Biochemist: The target is the integrase DNA-binding domain-containing protein from Methylobacterium oxalidis, possibly just one domain of it: MAQRPHPFVIDIKPAWHTPGRYTYSVGRIGKPKSYSAQTFATFSEARLAAQAELNELITAWERDSA

The starting antibody Fv, with heavy (HC) and light (LC) chains each numbered sequentially, is: VH: QVQLVQSGAEVKKPGSSVKVSCKASGGTFVELLISWVRQAPGQGLEWMGWIDVFLDATNYAQKFQGRVIITADESSNTAYMELNSLKSEDTAVYYCAKMDDLSSKSDYGDEFLVPDIWGQGTMVTVSS VL: DIVLTQTPLSLPVSLGDQASISCRSSQSLLDSNGNTDTHWYLQKPGQSPKLLIYKVSNRYSGVPDRFSGSGSGTDFTLKISRVEAEDLGVYFCSQITGFPRTTFGAGTKLELK

Modelled complex:
Amino acid sequence: MAQRPHPFVIDIKPAWHTPGRYTYSVGRIGKPKSYSAQTFATFSEARLAAQAELNELITAWERDSA
Amino acid sequence: QVQLVQSGAEVKKPGSSVKVSCKASGGTFVELLISWVRQAPGQGLEWMGWIDVFLDATNYAQKFQGRVIITADESSNTAYMELNSLKSEDTAVYYCAKMDDLSSKSDYGDEFLVPDIWGQGTMVTVSS
Amino acid sequence: DIVLTQTPLSLPVSLGDQASISCRSSQSLLDSNGNTDTHWYLQKPGQSPKLLIYKVSNRYSGVPDRFSGSGSGTDFTLKISRVEAEDLGVYFCSQITGFPRTTFGAGTKLELK
């Protein structure tokens, strides 16, 4: 019943050099993070993209761990 | 519709900590973005931070950075706000609220999250 | 930091009066996309805040049409065309930055004369 905790870390951040745009970082716990390939015009767009990527990462990780 | 129910009132001494709970029902907890806001007696509202439950991603107001910890427990559908190193000026009602995207859908994505459903509030009194 | 200044702080009315509450921002709230994310809340005595108006002028679900919001840039107004007893309480304006940090005004208490 209890799901195994996944090893991924995701954060949403304002884009460093582009005021008014947003990005997210993703990585495994204890490993270097990478940033999303694109920036997003709104926080909500970055959030939805981050959620979609995390879901894909978890799904792949669960399949590989099965 | 989402409903948010908070834990009961607390009386605390300066230097201690408080952890307020916010239990969600009537929706999908993992999809929520939950904000914490406080209101000192006779004062206005002050935003403290938020958590995206699925991402386990947080953002804190600079004033509270280092003193506040916001967490979520998916197994209990409950978010928590912990405030450490309490001072008398931390006496306030603490609210959780869910953020909702009230924008119309469009190709340009004018989607913006706003607190729309609030918990009932938790009074925290800090006195020596 | 953005400061929202509400006037008046107290607004005594009789039922049926028209009421007008002002919110002024320390800087323009018009974003680069032409949007303005200012919102209005009502907090009735002993209750949590309830959303009334979002994005300057849009009424939230279930909010009567006697409530209207307007404004641009730095100046925003909430109007109540005919005050009813259930409208009494404290009104807050708020703004949300694109990275959703929320700022609130100090509130305006709508109360009976």

Structural biologist: All structures and binding outcomes here are computed predictions, not measurements.

Biochemist: How does HC F112A/L113I affect recognition? Phe112 has no steady target contact, and Leu113 rests against target Phe43.

Structural biologist: Predicted recognition improves, and this becomes the parent sequence. Ile113 still meets Phe43, Ala112 makes no steady contact, and HC Glu111 gains hydrogen bonds to the backbone of target Phe43 and Ser44. The loop may sit better, though neither mutation can be credited alone.

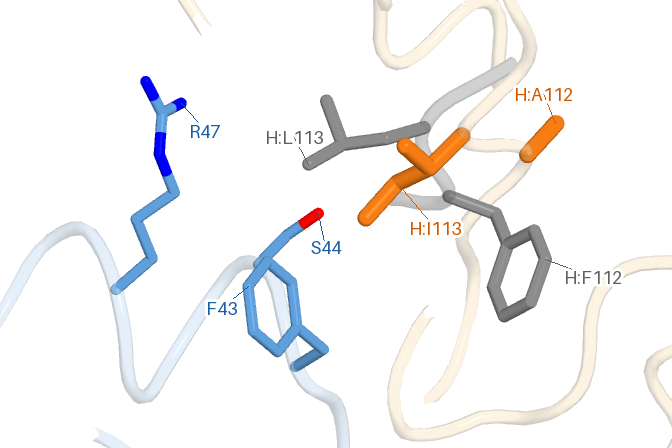
HC F112A/L113I near target Phe43, Ser44 and Arg47, with old side chains gray, new ones orange and target residues blue. The close-ups each come from a single predicted structure, whose polar contacts are dashed; the description keeps to bonds found in a majority of the models.

Biochemist: Would HC L33F/E111D tighten or loosen the grip? Leu33 grazes target Phe43 and Arg47, while Glu111 contacts Thr42 and hydrogen-bonds to Phe43 and Ser44.

Structural biologist: Loosen it greatly, the prediction says, leaving no reliable placement. Phenylalanine may crowd the interface, or aspartate may fall short.

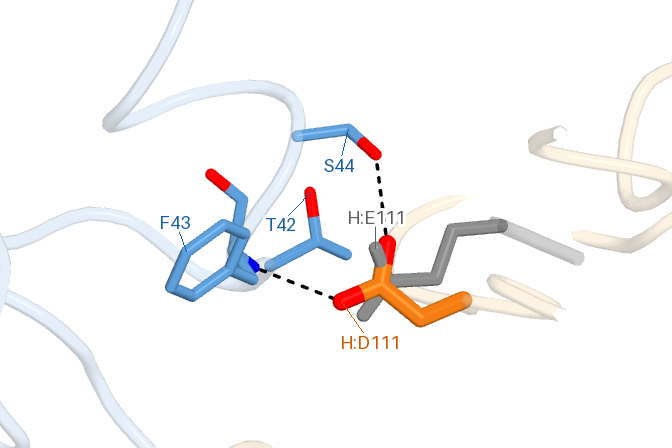
HC E111D with target Thr42, Phe43 and Ser44.

Biochemist: Good or bad for binding: HC D52N with LC G98A? Asp52 forms a salt bridge with target Arg47 and a hydrogen bond with Gln51. Gly98's backbone hydrogen-bonds to target Tyr22.

Structural biologist: Predicted to be very bad, with the pose uncertain. Neutral asparagine cannot form that salt bridge, a plausible cause, though alanine may contribute.

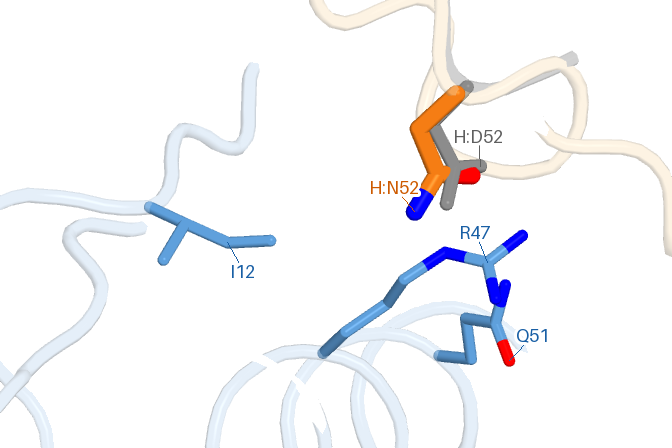
HC D52N overlaid on the parent pose, with target Ile12, Arg47 and Gln51.

Biochemist: What does HC I113A do to recognition? Ile113 lies against target Phe43.

Structural biologist: Predicted recognition suffers badly, and no dependable pose emerges. Alanine probably leaves a hollow beside the aromatic ring.

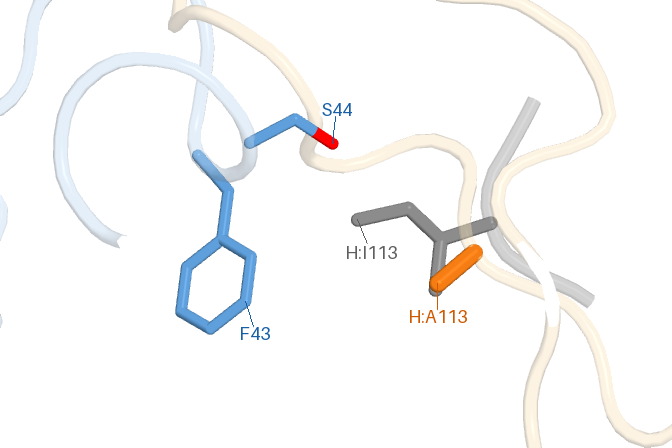
HC I113A overlaid on the parent pose, with target Phe43 and Ser44.

Biochemist: Tighter or looser with HC E111D and LC F99H? Glu111 engages target Thr42, Phe43 and Ser44, and Phe99 covers Ile12, Lys13, Pro14, Tyr22 and Phe43.

Structural biologist: Much looser, as modelled. Asp111 keeps glutamate's contacts, but His99 retains only Tyr22 and Phe43, and HC Phe54 loses target Ile58. I suspect the smaller, more polar histidine suits this largely hydrophobic patch poorly, though it isn't tested alone.

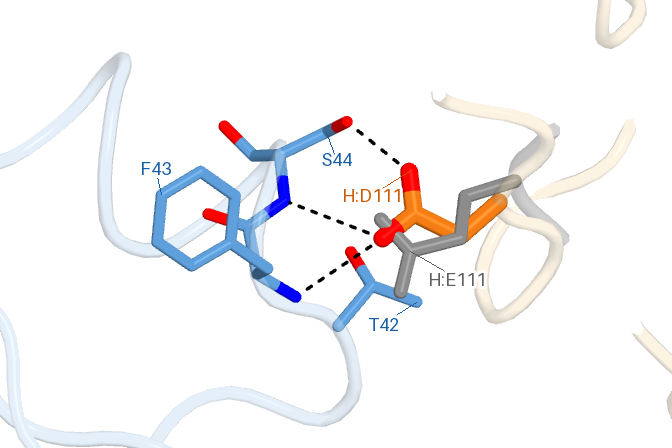
HC E111D beside target Thr42, Phe43 and Ser44.

Biochemist: Is HC F54L/E111P good or bad? Phe54 lies along target Gln51, Leu54, Asn55 and Ile58, and Glu111 bonds to Phe43 and Ser44.

Structural biologist: Very bad, by prediction. The pose shifts, the binder's Leu54 reaches only target Arg47 and Gln51, and Pro111 has no steady contact. Hydrogen bonds from HC Asp52 to target Gln51 and LC Asn33 to target Ala41 also disappear. Losing either the ring or the carboxylate could be responsible.

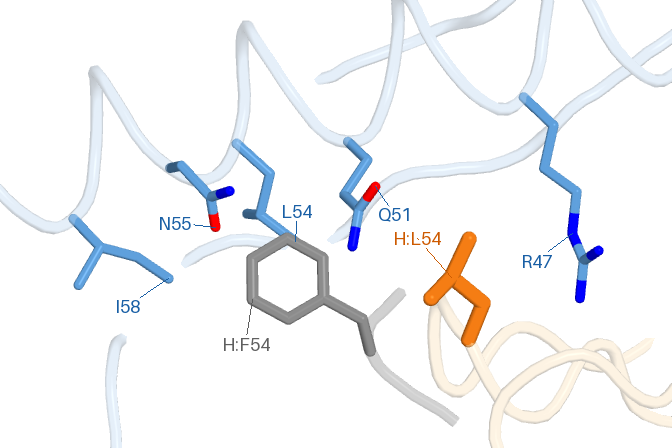
HC F54L with target Arg47, Gln51, Leu54, Asn55 and Ile58.

Biochemist: How is recognition with HC F54H/A57D? Phe54 covers that same target helix, and Ala57 brushes target Ile10 and Asp11.

Structural biologist: It is predicted to fall sharply, without a trustworthy pose. Histidine may be too polar for target Leu54 and Ile58, or the new aspartate may repel Asp11.

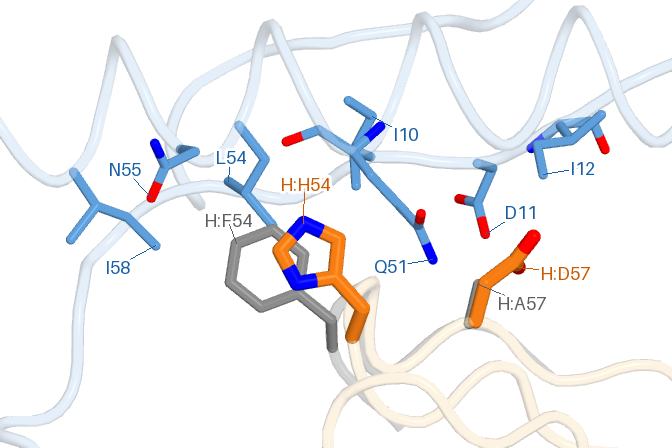
HC F54H/A57D overlaid on the parent pose, with target Ile10, Asp11, Leu54 and Ile58.

Biochemist: Would HC E31Y/Y108L change the grip? Glu31's backbone hydrogen-bonds to target Arg47, and Tyr108 skims Glu45.

Structural biologist: Likely not, in the model, so the parent stays. Both contacts persist, and a backbone bond needn't depend on the side chain.

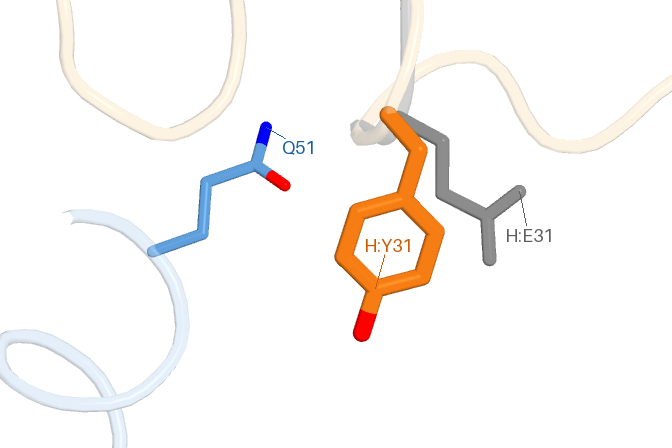
HC E31Y near target Gln51.

Biochemist: Good or bad: LC F99M? Phe99 contacts target Ile12, Lys13, Pro14, Tyr22 and Phe43.

Structural biologist: Good, according to the prediction, and it joins the parent sequence. Met99 touches the same residues, so contacts alone don't explain the gain. A flexible hydrophobic chain may fit this patch more snugly than a rigid ring.

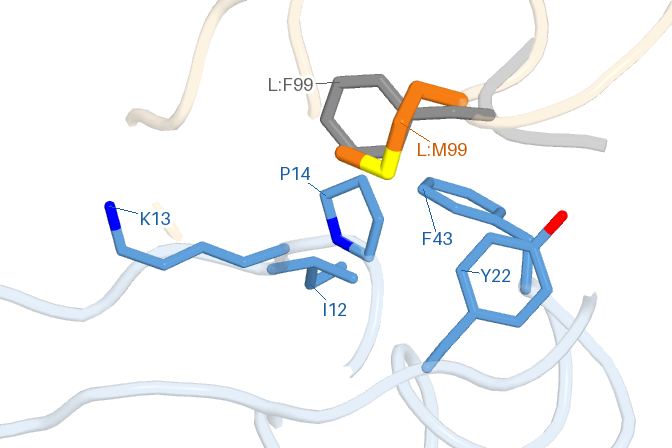
LC F99M with target Ile12, Lys13, Pro14, Tyr22 and Phe43.

Biochemist: How does HC Y108L alone affect recognition? In this parent, Tyr108 leans on target Ala41.

Structural biologist: Predicted recognition looks essentially the same. Leu108 meets target Glu45 instead, perhaps an even trade.

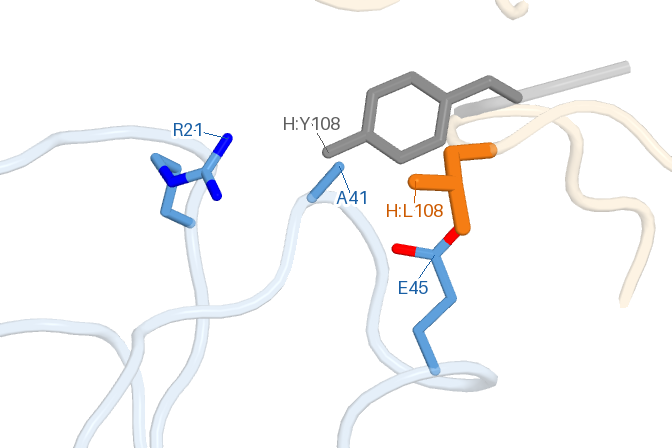
HC Y108L with target Arg21, Ala41 and Glu45.

Biochemist: Would HC Y108M, at that same Ala41 contact, tighten or loosen things?

Structural biologist: Neither, the model suggests. Met108 only grazes target Glu45, so the Ala41 contact seems dispensable. Neither replacement is kept.

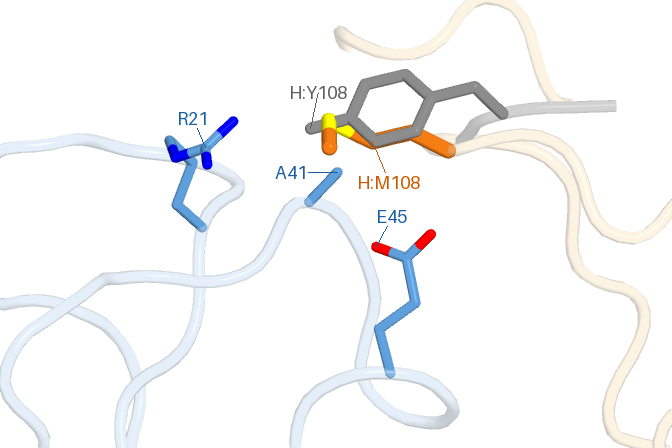
HC Y108M with target Arg21, Ala41 and Glu45.

Biochemist: Good or bad: HC L33A with LC S32I? Leu33 lightly touches target Phe43 and Arg47, as Ser32 does Pro19 and Gly20.

Structural biologist: Very bad in the prediction, which settles on no credible complex. Such faint contacts hardly explain it. Alanine might leave a cavity, or isoleucine might crowd the target loop.

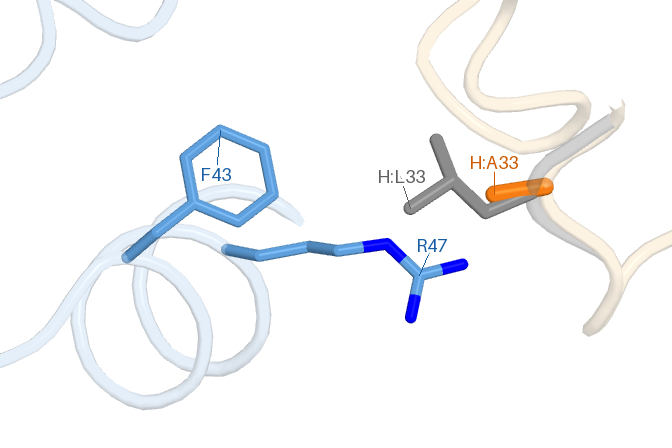
HC L33A overlaid on the parent pose, with target Phe43 and Arg47.

Biochemist: What happens to recognition with just HC L33N, beside target Phe43 and Arg47?

Structural biologist: It suffers greatly, as computed, and the placement is unreliable. Leucine matters more than its contacts suggest. Since designs with phenylalanine or alanine here also fare poorly, it may support neighbouring loops through both shape and hydrophobicity.

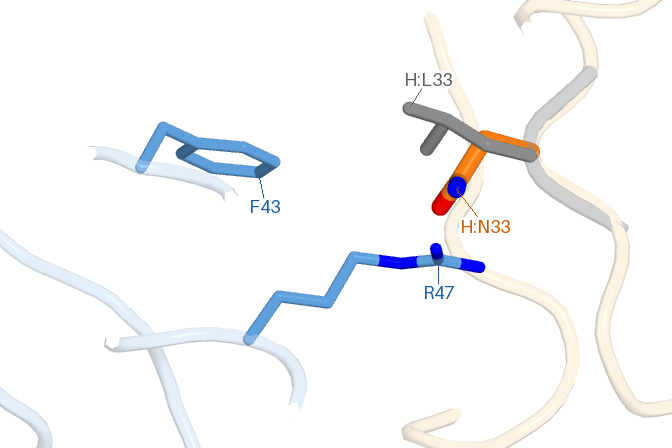
HC L33N overlaid on the parent pose, with target Phe43 and Arg47.

Biochemist: Tighter or looser with HC D52Y/F54V? Asp52 holds target Arg47 and Gln51, and Phe54 spans the helix from Gln51 to Ile58.

Structural biologist: Far looser is the prediction, with no convincing pose. Tyrosine removes the charge and valine shortens the hydrophobic reach, and either could be costly.

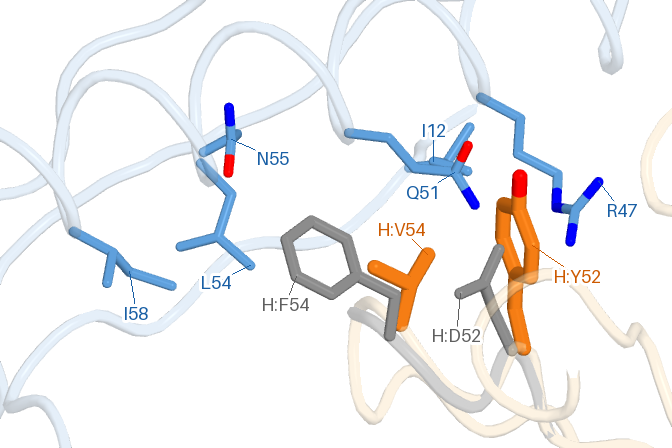
HC D52Y/F54V overlaid on the parent pose, with target Arg47, Gln51, Leu54 and Ile58.

Biochemist: Good or bad: HC Y108A/I113V? Tyr108 contacts target Ala41, and Ile113 now meets Phe43 and Ser44.

Structural biologist: Neither, by prediction, so the parent stands. Ala108 has no steady contact and Val113 only brushes Ser44, but HC Leu33 closes against target Phe43. Valine may retain enough bulk for a neighbour to compensate, where alanine at 113 does not.

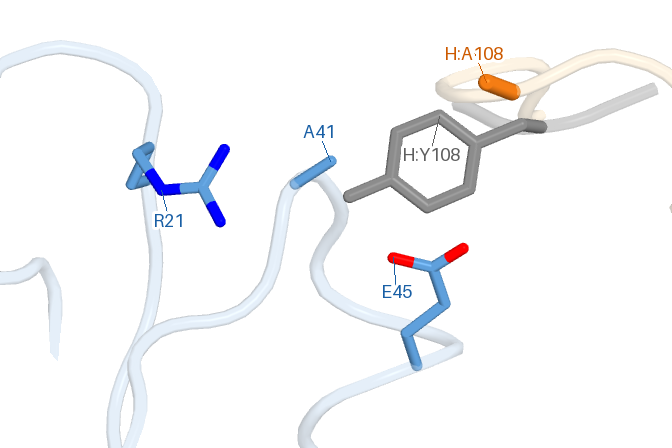
HC Y108A with target Arg21, Ala41 and Glu45.

Biochemist: How does LC G98P affect recognition? Gly98 has that backbone bond to target Tyr22.

Structural biologist: Predicted recognition suffers. Pro98 contacts target Pro14 and Tyr22, and the backbone bond passes to LC Met99. HC Leu33 gains target Arg47, but HC Asp52 loses Gln51, HC Phe54 loses Ile58 and HC Tyr108 loses Ala41. Proline's rigid backbone may nudge the heavy chain out of its best fit.

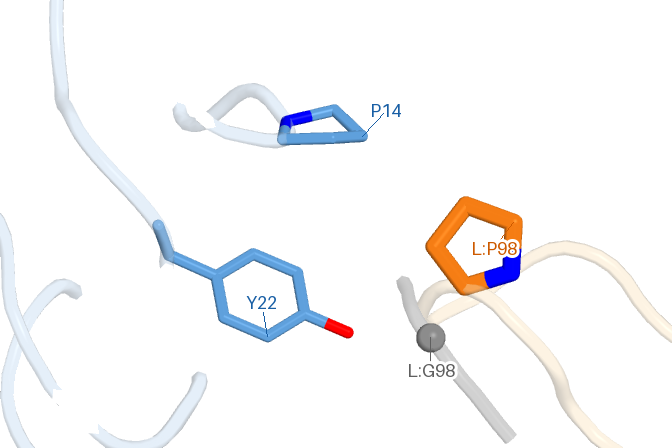
LC G98P with target Pro14 and Tyr22.

Biochemist: Would HC G109L tighten or loosen the grip? Gly109 skims target Ala41, Thr42 and Glu45.

Structural biologist: Neither, most likely, in the model, and it isn't kept. Leu109 only grazes Ala41 and Thr42, so the added bulk apparently finds no pocket.

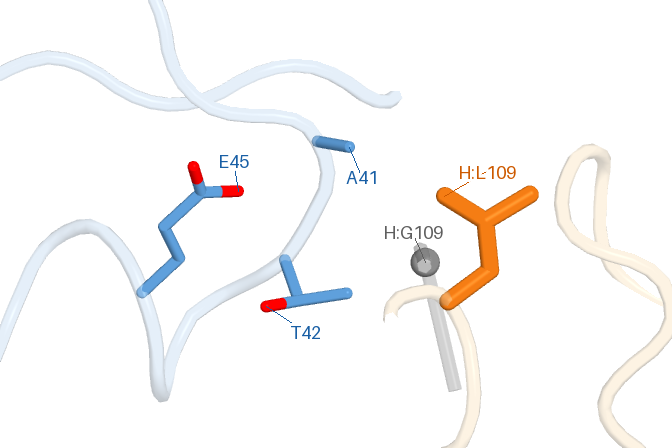
HC G109L with target Ala41, Thr42 and Glu45.

Biochemist: Good or bad: LC G98M, again at the backbone bond to target Tyr22?

Structural biologist: Neither, as predicted, and the parent stays. Met98 lies against target Pro14, Gly20, Arg21 and Tyr22, but the backbone bond goes and LC Met99 loses target Phe43. Gains and losses may cancel.

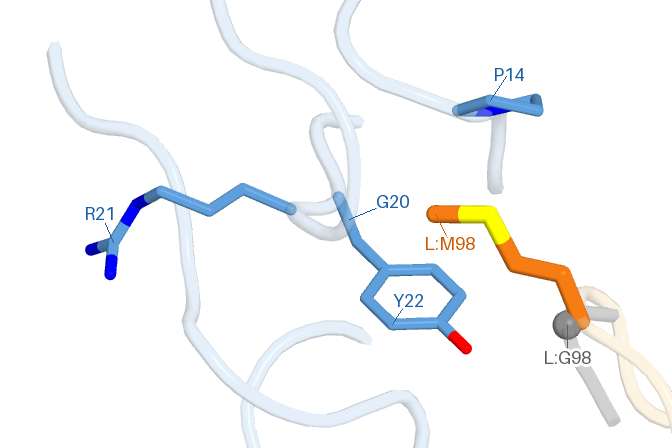
LC G98M with target Pro14, Gly20, Arg21 and Tyr22.

Biochemist: Which design is best overall?

Structural biologist: The one carrying HC F112A/L113I and LC F99M, predicted to bind far better than the start, with a confidently modelled interface: VH: QVQLVQSGAEVKKPGSSVKVSCKASGGTFVELLISWVRQAPGQGLEWMGWIDVFLDATNYAQKFQGRVIITADESSNTAYMELNSLKSEDTAVYYCAKMDDLSSKSDYGDEAIVPDIWGQGTMVTVSS VL: DIVLTQTPLSLPVSLGDQASISCRSSQSLLDSNGNTDTHWYLQKPGQSPKLLIYKVSNRYSGVPDRFSGSGSGTDFTLKISRVEAEDLGVYFCSQITGMPRTTFGAGTKLELK

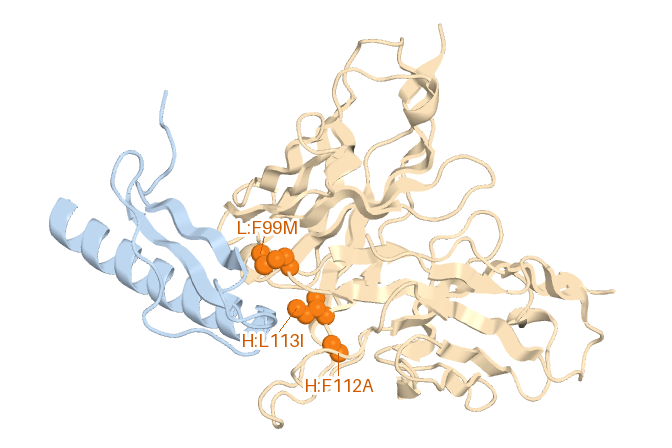
The final complex, with the target pale blue, the binder pale orange and side chains that differ from the start as orange spheres.

Biochemist: So what does this target want from a binder?

Structural biologist: The predictions favor hydrophobic cover around target Phe43, supplied by HC Trp50, HC Ile113, LC Met99 and LC Pro100, with HC Leu33 close by. At LC 99, methionine does better than phenylalanine, while also covering target Ile12, Pro14 and Tyr22. HC Phe54 and Leu55 supply hydrophobic bulk along the helix around target Leu54.

They also favor keeping HC Asp52 paired with target Arg47 and Gln51, and a hydrogen-bond acceptor at HC 111 for target Phe43 and Ser44. Mutations at HC 52, 54 and 111 only come in pairs, so their individual importance is inferred.

HC 31, 108 and 109 tolerate the mutations tried, without predicted gain. The clearest things to avoid are alanine at HC 113, asparagine at HC 33 and proline at LC 98, with histidine at LC 99 also suspect.